The target is a Tir chaperone protein (CesT) family protein from Desulfovibrionales.

Target sequence: MTLPQQAADAITSAAGWQPARPSDDGVFRFRLEEDLEMDFFSPDGRTGIFRSTLATLPDTETEADALLKTCAQRAVAASRKRKSILSIDTGRLQLHRAVRLDGLAPDMLARVASDEARAFLNDLAWWQAQTGSKPGQAAAPSPFSLSGFGGSWSPGR

Starting minibinder sequence: NLPPWYSKEERKEIYKKVKKALKEKGFDVSNISSDPEFSPNLIILVYKGKIYVRYVEKKKKVFLKIN

Structure prediction before any mutation:
Amino acid sequence: MTLPQQAADAITSAAGWQPARPSDDGVFRFRLEEDLEMDFFSPDGRTGIFRSTLATLPDTETEADALLKTCAQRAVAASRKRKSILSIDTGRLQLHRAVRLDGLAPDMLARVASDEARAFLNDLAWWQAQTGSKPGQAAAPSPFSLSGFGGSWSPGR
Amino acid sequence: NLPPWYSKEERKEIYKKVKKALKEKGFDVSNISSDPEFSPNLIILVYKGKIYVRYVEKKKKVFLKIN
């Protein structure tokens, strides 16, 4: 069993989700809500990458500039606690987070993968609130309250 | 910091432009590197050939749009 498959299995087990199979391109796709998906993939088989799309950027340069300035300011303000990173691909604002999968005993891989997924999902929920892509996150307070595979994780602190 | 799917050459070119622009604005750029171990207070977003930069150093801050 590959390291990305072991990580995906740890994530689904911790979340209480159905076991995931990768698509033909090797990407594990987790539908969190009707219009929200978390991708998990590993191009080198040793580093896992969580990725999700937050929004489509506005068509006009002025609106895009204003949005990106706000997002960049928020990202610096959050950077002490939230290690997930904003990026842009194909006109979409995305969030991603990397996790090292190799060099770990199986029980540590499972813990690290599930903990990093929780951290990514908490960052994702926070970013959705910042970008206005979803009304309030108050209904999804815990990591296991991704309701019907959709709630956000909140590890507490 | 940039997504892990950027090539090393793409990263170097982007960081070179960012450091030049920040230095022109009076920032100390000696600790800015494409090394992923650094820069929680530096944000780089690339869109339609433009580079959007937010940088905060002590009490000095800037937002830049670079062609």
């Amino acid at each position: 069993m590959t390291l990305p498959q072991q990580a995906a299995d740890a994530i689904t087990s911790a979340a209480g989700w159905q076991p995931a199979r990768p698509s033909d391109d090797g990407v594990f796709r987790f539908r969190l809500e009707e219009d929200l998906e978390m991708d998990f993939f590993s191009p080198d088989g040793r580093t896992g990458i969580f990725r999700s799309t937050l929004a489509t950027l506005p068509d006009t340069e002025t609106e895009a500039d204003a949005l990106l300035k706000t997002c960049a300011q928020r990202a610096v303000a959050a950077s002490r606690k939230r290690k997930s990173i904003l990026s842009i691909d194909t006109g979409r604002l995305q969030l991603h987070r990397a996790v090292r999968l190799d060099g770990l005993a199986p029980d540590m891989l499972a813990r690290v993968a599930s903990d990093e997924a929780r951290a990514f999902l908490n960052d994702l929920a926070w970013w959705q609130a910042q970008t206005g892509s979803k009304p309030g996150q108050a209904a999804a307070p815990s990591p296991f309250s991704l309701s019907g595979f959709g709630g956000s994780w909140s590890p507490g602190r | 910091n940039l997504p892990p799917w950027y090539s090393k050459e793409e990263r170097k070119e982007i960081y070179k432009k960012v450091k030049k622009a920040l230095k022109e604005k009076g920032f100390d750029v000696s600790n800015i590197s494409s090394d992923p171990e650094f820069s929680p207070n530096l944000i780089i977003l690339v869109y339609k050939g433009k580079i959007y930069v937010r940088y905060v150093e002590k009490k000095k801050k800037v937002f830049l749009k670079i062609n």

Every structure and binding effect described here is a model's prediction, and none is an experimental finding.

## Design 1

Q: If the starting binder acquires Arg54→Gln + Phe63→Met, which way does binding move?

A: Sharply downward, the model predicts. Arg54, on the binder's second strand, lies across Ala72, Gln73 and Val76 of a target helix, and Phe63, on the third, covers the target's Leu68 and Lys69. The variant has no reliable placement, so neither swap can be singled out. The starting binder remains the parent sequence, the best so far and the base for further swaps.

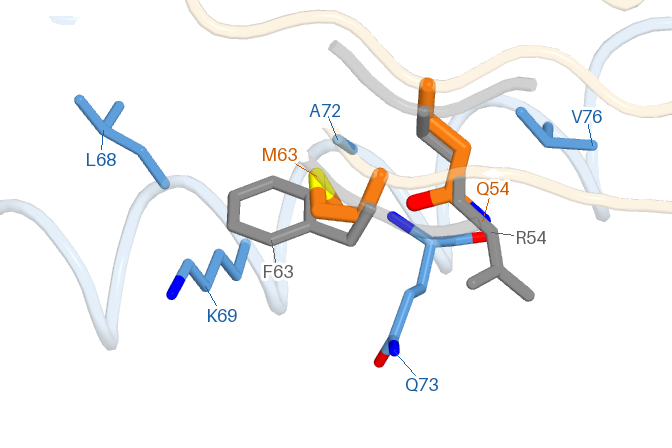
Arg54→Gln + Phe63→Met near target Leu68, Lys69, Ala72, Gln73 and Val76, with old side chains gray, new ones orange and target residues blue. These views use one predicted model apiece and draw its polar contacts as dashes; the description keeps to bonds found in a majority of the models.

## Design 2

Q: How would binding shift if the binder took on Asn41→Ser + Arg54→Ile?

A: It is predicted to weaken greatly. Asn41, in a loop, only grazes the target's Val76 and Ser79, and serine makes no lasting contact. Ile54 meets the same helix residues as arginine, and the binder's Lys50 even gains a salt bridge to target Glu61. These contacts don't explain so large a drop. Neither swap is kept.

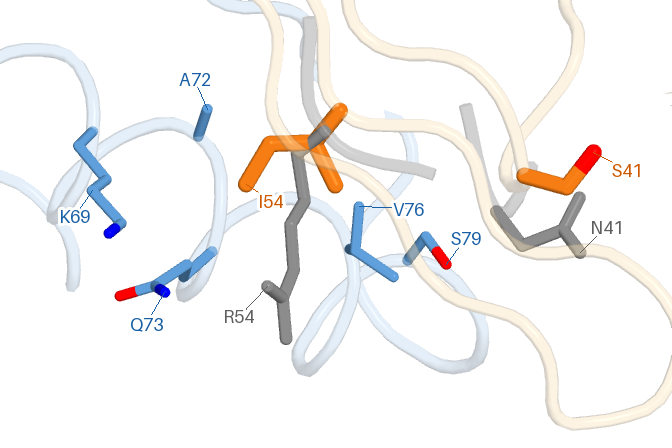
Asn41→Ser + Arg54→Ile beside target Ala72, Gln73, Val76 and Ser79.

## Design 3

Q: Does Leu2→Asn + Tyr52→His weaken or strengthen binding?

A: It weakens predicted binding severely, and both swaps are dropped. Leu2 merely brushes the target's His96, but Tyr52, on the second strand, hydrogen-bonds to target Asp65 and rests against Leu68. The shorter histidine may be unable to do both jobs, though the variant's position is too uncertain to tell.

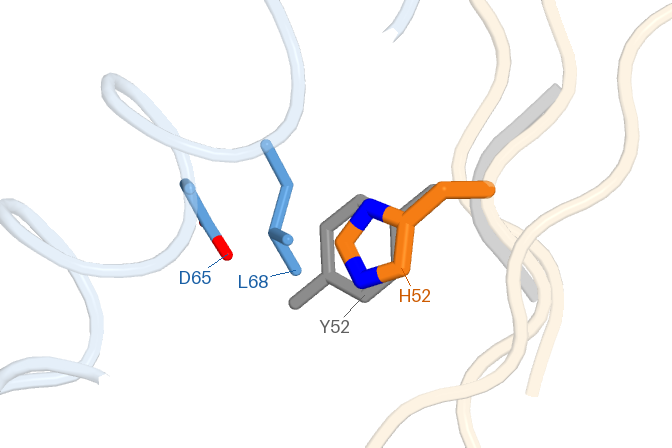
Tyr52→His near target Asp65 and Leu68, with the variant laid onto the earlier design's pose.

## Design 4

Q: If the Val46→Ile + Arg54→Trp variant were made, would it lose grip on the target?

A: Yes, its modelled grip loosens a great deal. Position 46, on the first strand, skims target Ile88 either way. Trp54 adds target Lys69 to arginine's contacts, but the binder's Leu45 loses target Ile88, and its Trp5 loses target Arg51. The added bulk may unsettle the fit elsewhere. The parent sequence stands.

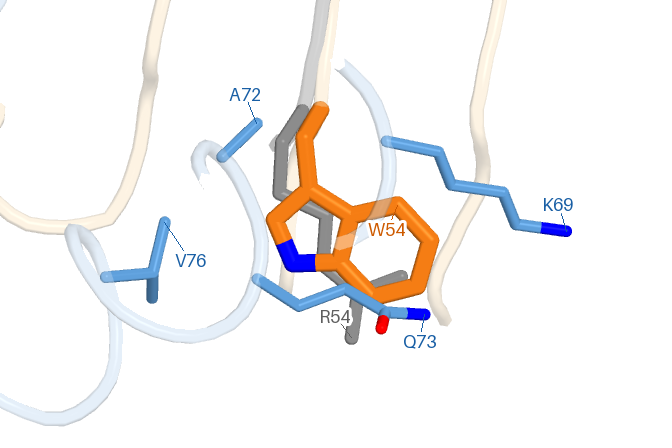
Arg54→Trp against target Lys69, Ala72, Gln73 and Val76.

## Design 5

Q: Any binding benefit from Trp5→Tyr + Phe63→Tyr?

A: None; the pair is a predicted liability and is discarded. Trp5, in the binder's opening loop, nestles against the target's Phe41, Arg51 and His96, whereas tyrosine just grazes Ser87. Tyr63 keeps target Lys69 but lets go of Leu68. Lost packing probably outweighs a new salt bridge from the binder's Lys50 to target Glu61.

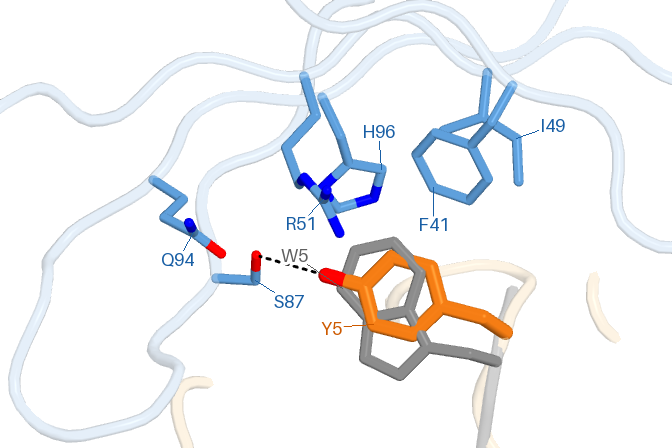
Trp5→Tyr among target Phe41, Arg51, Ser87 and His96.

## Design 6

Q: Does Lys50→Arg bring about stronger binding than the parent sequence has?

A: Yes, stronger binding is predicted. Lys50, on the second strand, hardly reaches Glu61 on the target helix. Arginine lies against it and forms a salt bridge, plausibly helped by its longer reach and a broad charged tip that suits a carboxylate. The binder's Phe38 also picks up target Lys83. This design becomes the parent sequence.

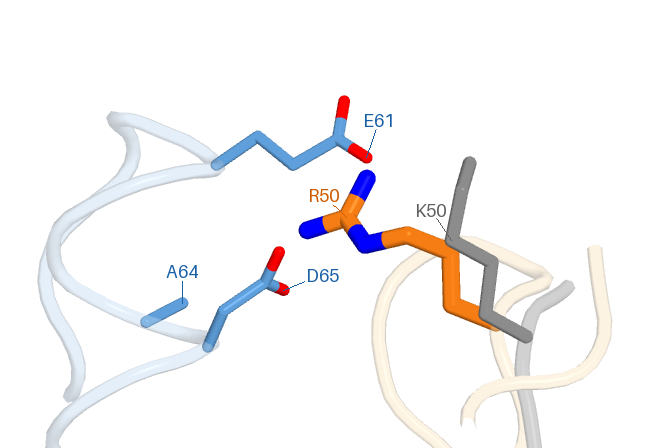
Lys50→Arg beside target Glu61, Ala64 and Asp65.

## Design 7

Q: Suppose the parent sequence acquires Asn1→Ile + Pro40→Met: where does binding go?

A: Downward, by the model's estimate. Ile1 settles against target Ile85, which asparagine only brushes. Met40 keeps the loop's backbone hydrogen bond to target Ser79 but loses proline's packing there, and the binder's Phe38 leaves target Lys83 and Ile85. Proline's rigidity may help hold this loop in shape. Both swaps are set aside.

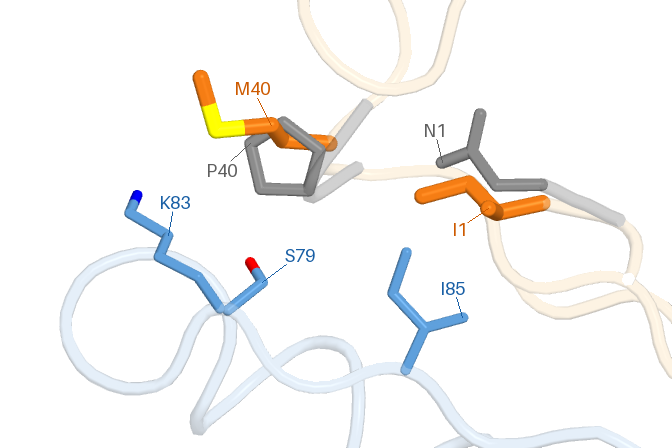
Asn1→Ile + Pro40→Met near target Ser79, Lys83 and Ile85.

## Design 8

Q: How would binding respond to Arg50→Tyr + Arg54→Gln?

A: It is predicted to hold about steady, so the parent sequence stays. Tyr50 gives up the salt bridge to target Glu61, and the binder's Tyr47 and Lys48 lose polar links to target Pro58 and Asp59. Gln54 preserves arginine's helix contacts. Nothing visible offsets the losses, but glutamine at 54 is evidently tolerable here, so it may not have caused the drop in design 1.

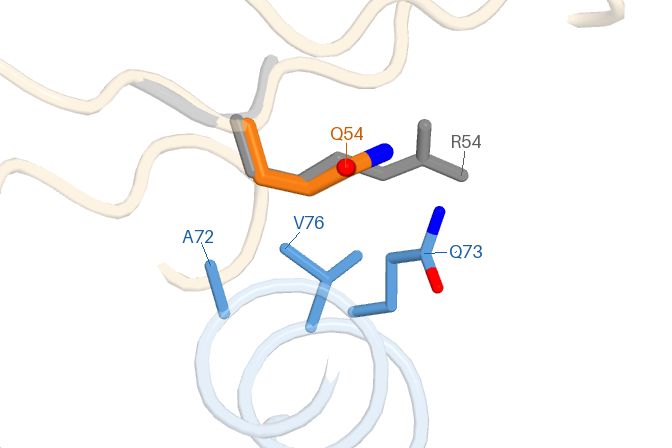
Arg54→Gln against target Ala72, Gln73 and Val76.

## Design 9

Q: Does Val46→Ala + Lys48→His strengthen or weaken binding?

A: It weakens it sharply in the prediction. Lys48, in the loop between the first two strands, forms a salt bridge with target Asp59, which the shorter, mostly neutral histidine fails to replace. Ala46 skims target Ile88 as valine does, but may support the binder's strand less well. Either swap could be responsible, and neither is kept.

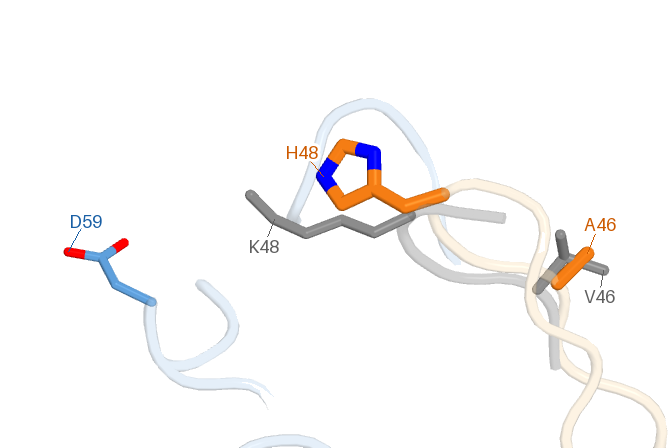
Val46→Ala + Lys48→His, shown with target Asp59.

## Design 10

Q: Would a Tyr52→Phe + Phe63→Glu variant lose its grip?

A: Yes, the model expects a much looser grip and cannot place the binder with confidence. Phenylalanine lacks the hydroxyl that Tyr52 offers target Asp65. Glutamate puts a charge where Phe63 covers target Lys69 and Ala72, and any attraction to that lysine apparently falls short of rescuing the pair. Both are dropped.

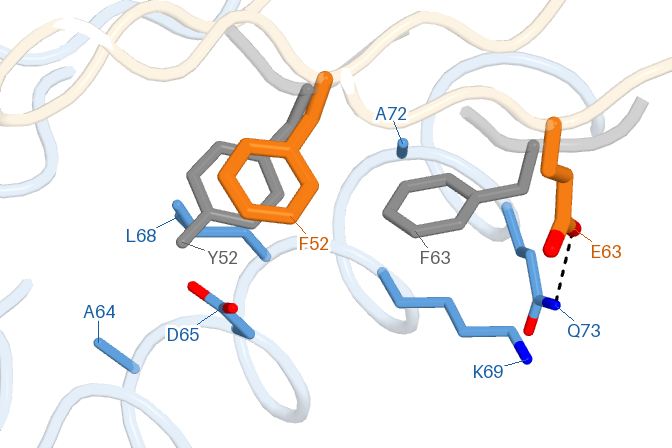
Tyr52→Phe + Phe63→Glu near target Asp65, Leu68, Lys69 and Ala72.

## Design 11

Q: Is there any binding benefit from Pro40→Leu + Arg50→Glu?

A: No, a large predicted cost rules the pair out. Leu40 retains proline's contacts with target Ser79 and adds Arg80. Glu50 disengages from target Glu61, and the binder's Tyr47 and Lys48 lose their bonds to target Pro58 and Asp59. Design 8 tolerates similar losses, so repulsion from this acidic patch, or the missing proline, may make the difference.

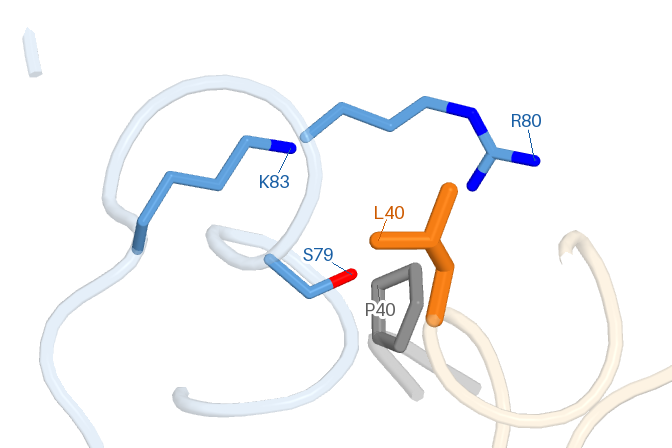
Pro40→Leu beside target Ser79, Arg80 and Lys83.

## Design 12

Q: Does Phe38→Leu + Arg54→Tyr give stronger binding than the parent sequence?

A: Yes, computed binding improves, and both swaps carry forward. Tyr54 covers target Ala72, Gln73 and Val76 as arginine does, and its flat ring may suit that largely nonpolar patch. Leu38 gives up phenylalanine's loop contacts with target Lys83 and Ile85, and the binder's Pro40 loses its hydrogen bond to target Ser79. Meanwhile the binder's Tyr47 gains one to the backbone of target Leu57, and its Trp5 reaches target Asp89. The credit cannot be divided between the swaps.

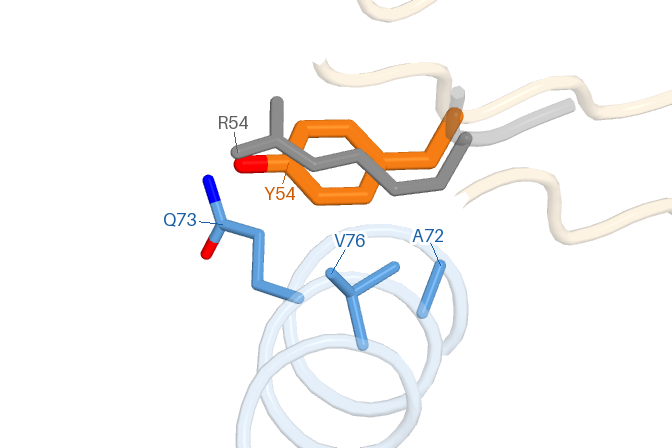
Arg54→Tyr against target Ala72, Gln73 and Val76.

## Design 13

Q: If the parent sequence acquires Asn1→Trp + Trp5→Lys, which way does binding move?

A: Upward, the model predicts. Trp1 lies against Ile85 and His96 on the target's strands, where asparagine makes only glancing contacts. Lys5 surrenders tryptophan's packing with target Phe41 and Arg51 but forms a salt bridge with Asp89. The opening loop thus has both an aromatic anchor and a charge pair, either of which may help. Both swaps join the parent sequence.

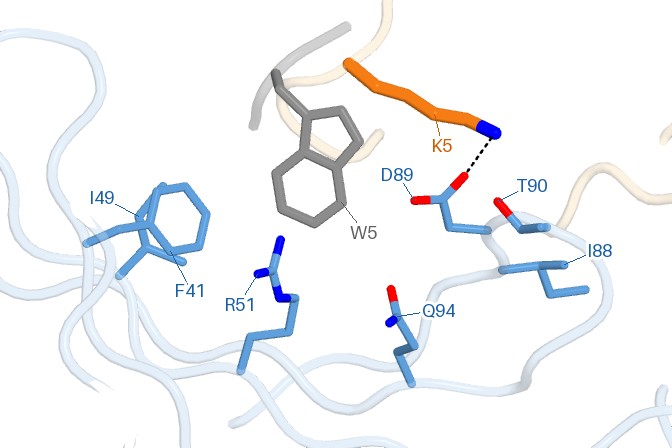
Trp5→Lys among target Phe41, Arg51 and Asp89.

## Design 14

Q: How would binding shift with Trp1→Ala + Tyr54→Leu?

A: It would weaken, according to the model. Alanine is too small to replace tryptophan against target Ile85 and His96, while Leu54 touches the same helix residues as tyrosine. The lost surface at position 1 is the more visible explanation, though leucine may contribute. The parent sequence keeps both rings.

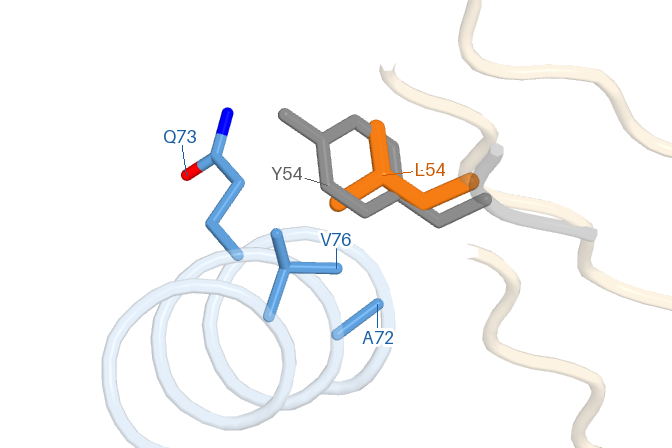
Tyr54→Leu against target Ala72, Gln73 and Val76.

## Design 15

Q: Does Pro3→Leu weaken or strengthen binding?

A: It weakens predicted binding. Leu3 keeps proline's contact with target Ser87 and adds His96, but the binder's Trp1 loses His96. Farther off, the binder's Leu45 and Tyr47 lose target Leu68 and Gly91, respectively. Proline probably stiffens the opening loop in a useful shape, and it stays.

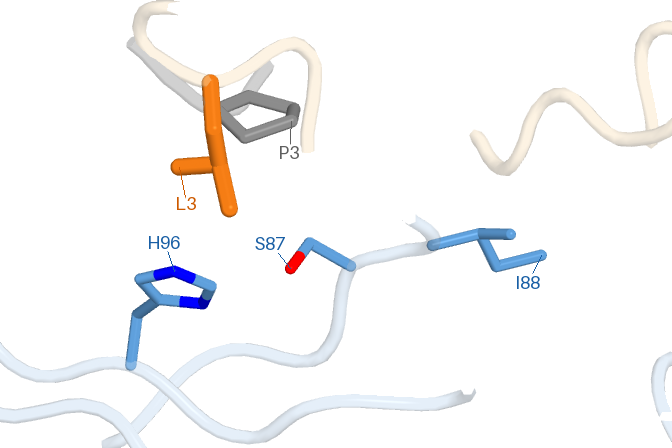
Pro3→Leu near target Ser87, Ile88 and His96.

## Design 16

Q: Would the binder lose grip with Val46→Met + Tyr54→Trp?

A: Yes, its predicted grip loosens. Met46 skims target Ile88 like valine, and Trp54 covers the same helix residues as tyrosine, so the contacts offer no explanation. As in design 4, tryptophan arrives with a swap at 46, leaving their effects entangled. Neither is adopted.

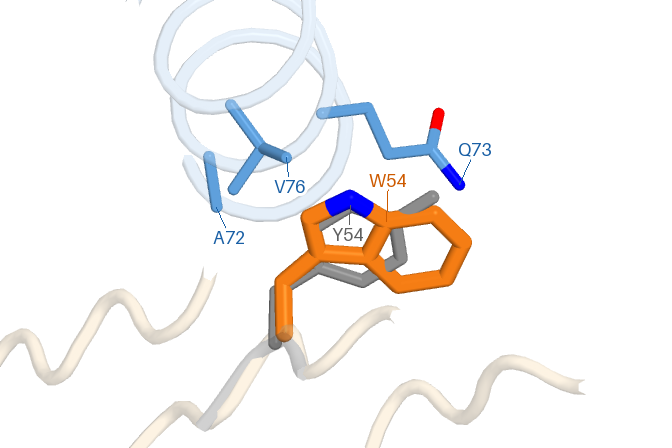
Tyr54→Trp against target Ala72, Gln73 and Val76.

## Design 17

Q: Any binding benefit from Lys5→Thr?

A: No, it is a predicted liability. Short, neutral threonine scarcely reaches target Asp89 and cannot form lysine's salt bridge. The binder's Pro3 also shifts from target Ser87 to Asp89. This lone swap shows that lysine contributes, probably through its reach and charge, and Lys5 stays.

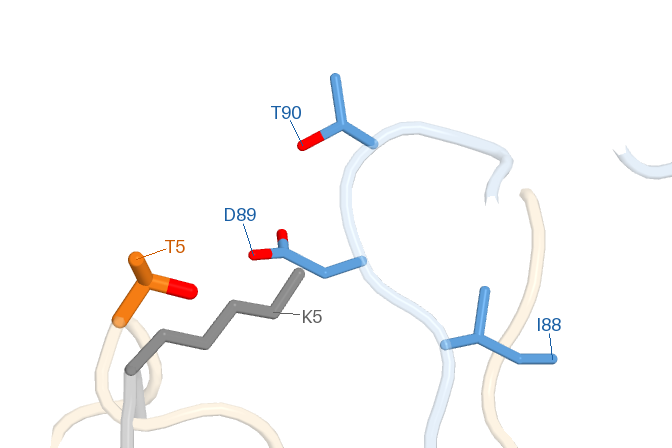
Lys5→Thr beside target Ile88, Asp89 and Thr90.

## Design 18

Q: Does Pro36→Ser + Arg50→Lys bring about stronger binding?

A: No, modelled binding weakens, and both swaps are dropped. Ser36 loses proline's loop contact with target Ile85, and Lys50 gives up the salt bridge to target Glu61. New hydrogen bonds to target Ser79 and Asp59 apparently fail to compensate. The result agrees with design 6, though serine may share the blame.

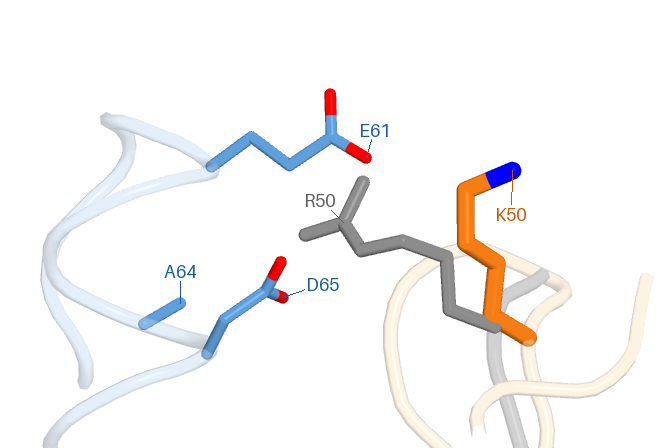
Arg50→Lys beside target Glu61, Ala64 and Asp65.

## What this target wants

The best design overall is design 13, which carries Asn1→Trp + Trp5→Lys + Phe38→Leu + Lys50→Arg + Arg54→Tyr. It is predicted to bind far better than the starting binder, with a confidently modelled interface.

Final sequence: WLPPKYSKEERKEIYKKVKKALKEKGFDVSNISSDPELSPNLIILVYKGRIYVYYVEKKKKVFLKIN

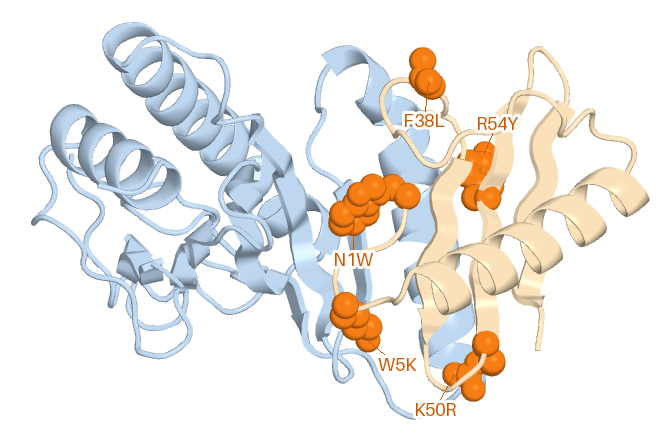
The final complex, with the target pale blue, the binder pale orange and side chains that differ from the start as orange spheres.

The predictions favor nonpolar and aromatic side chains across the middle of the interface. The binder's Ile43, Tyr54 and Val56 gather around target Val76, its Leu45 and Tyr47 span target Leu68 and Ile88, and its Phe63 covers target Lys69. The binder's Tyr52 combines packing with a hydrogen bond to target Asp65. Of these positions, 43, 45, 47 and 56 are never varied, so their case rests on contacts alone.

Around that core, the predictions favor long, positive side chains facing the target's acids: Lys5 for Asp89, Lys48 for Asp59, Arg50 for Glu61, and Lys65 for Glu61 and Asp65. In the opening loop, they favor a large ring at position 1, against target Ile85 and His96, and proline at 3.

They disfavor threonine at 5 and leucine at 3. Less certainly, since these swaps come in pairs, they argue against an acid at 50 and against replacing Pro36, Pro40, Val46, Lys48, Tyr52 or Phe63. A side chain that touches more of the target is no guarantee of better predicted binding, especially when its neighbors lose their hold.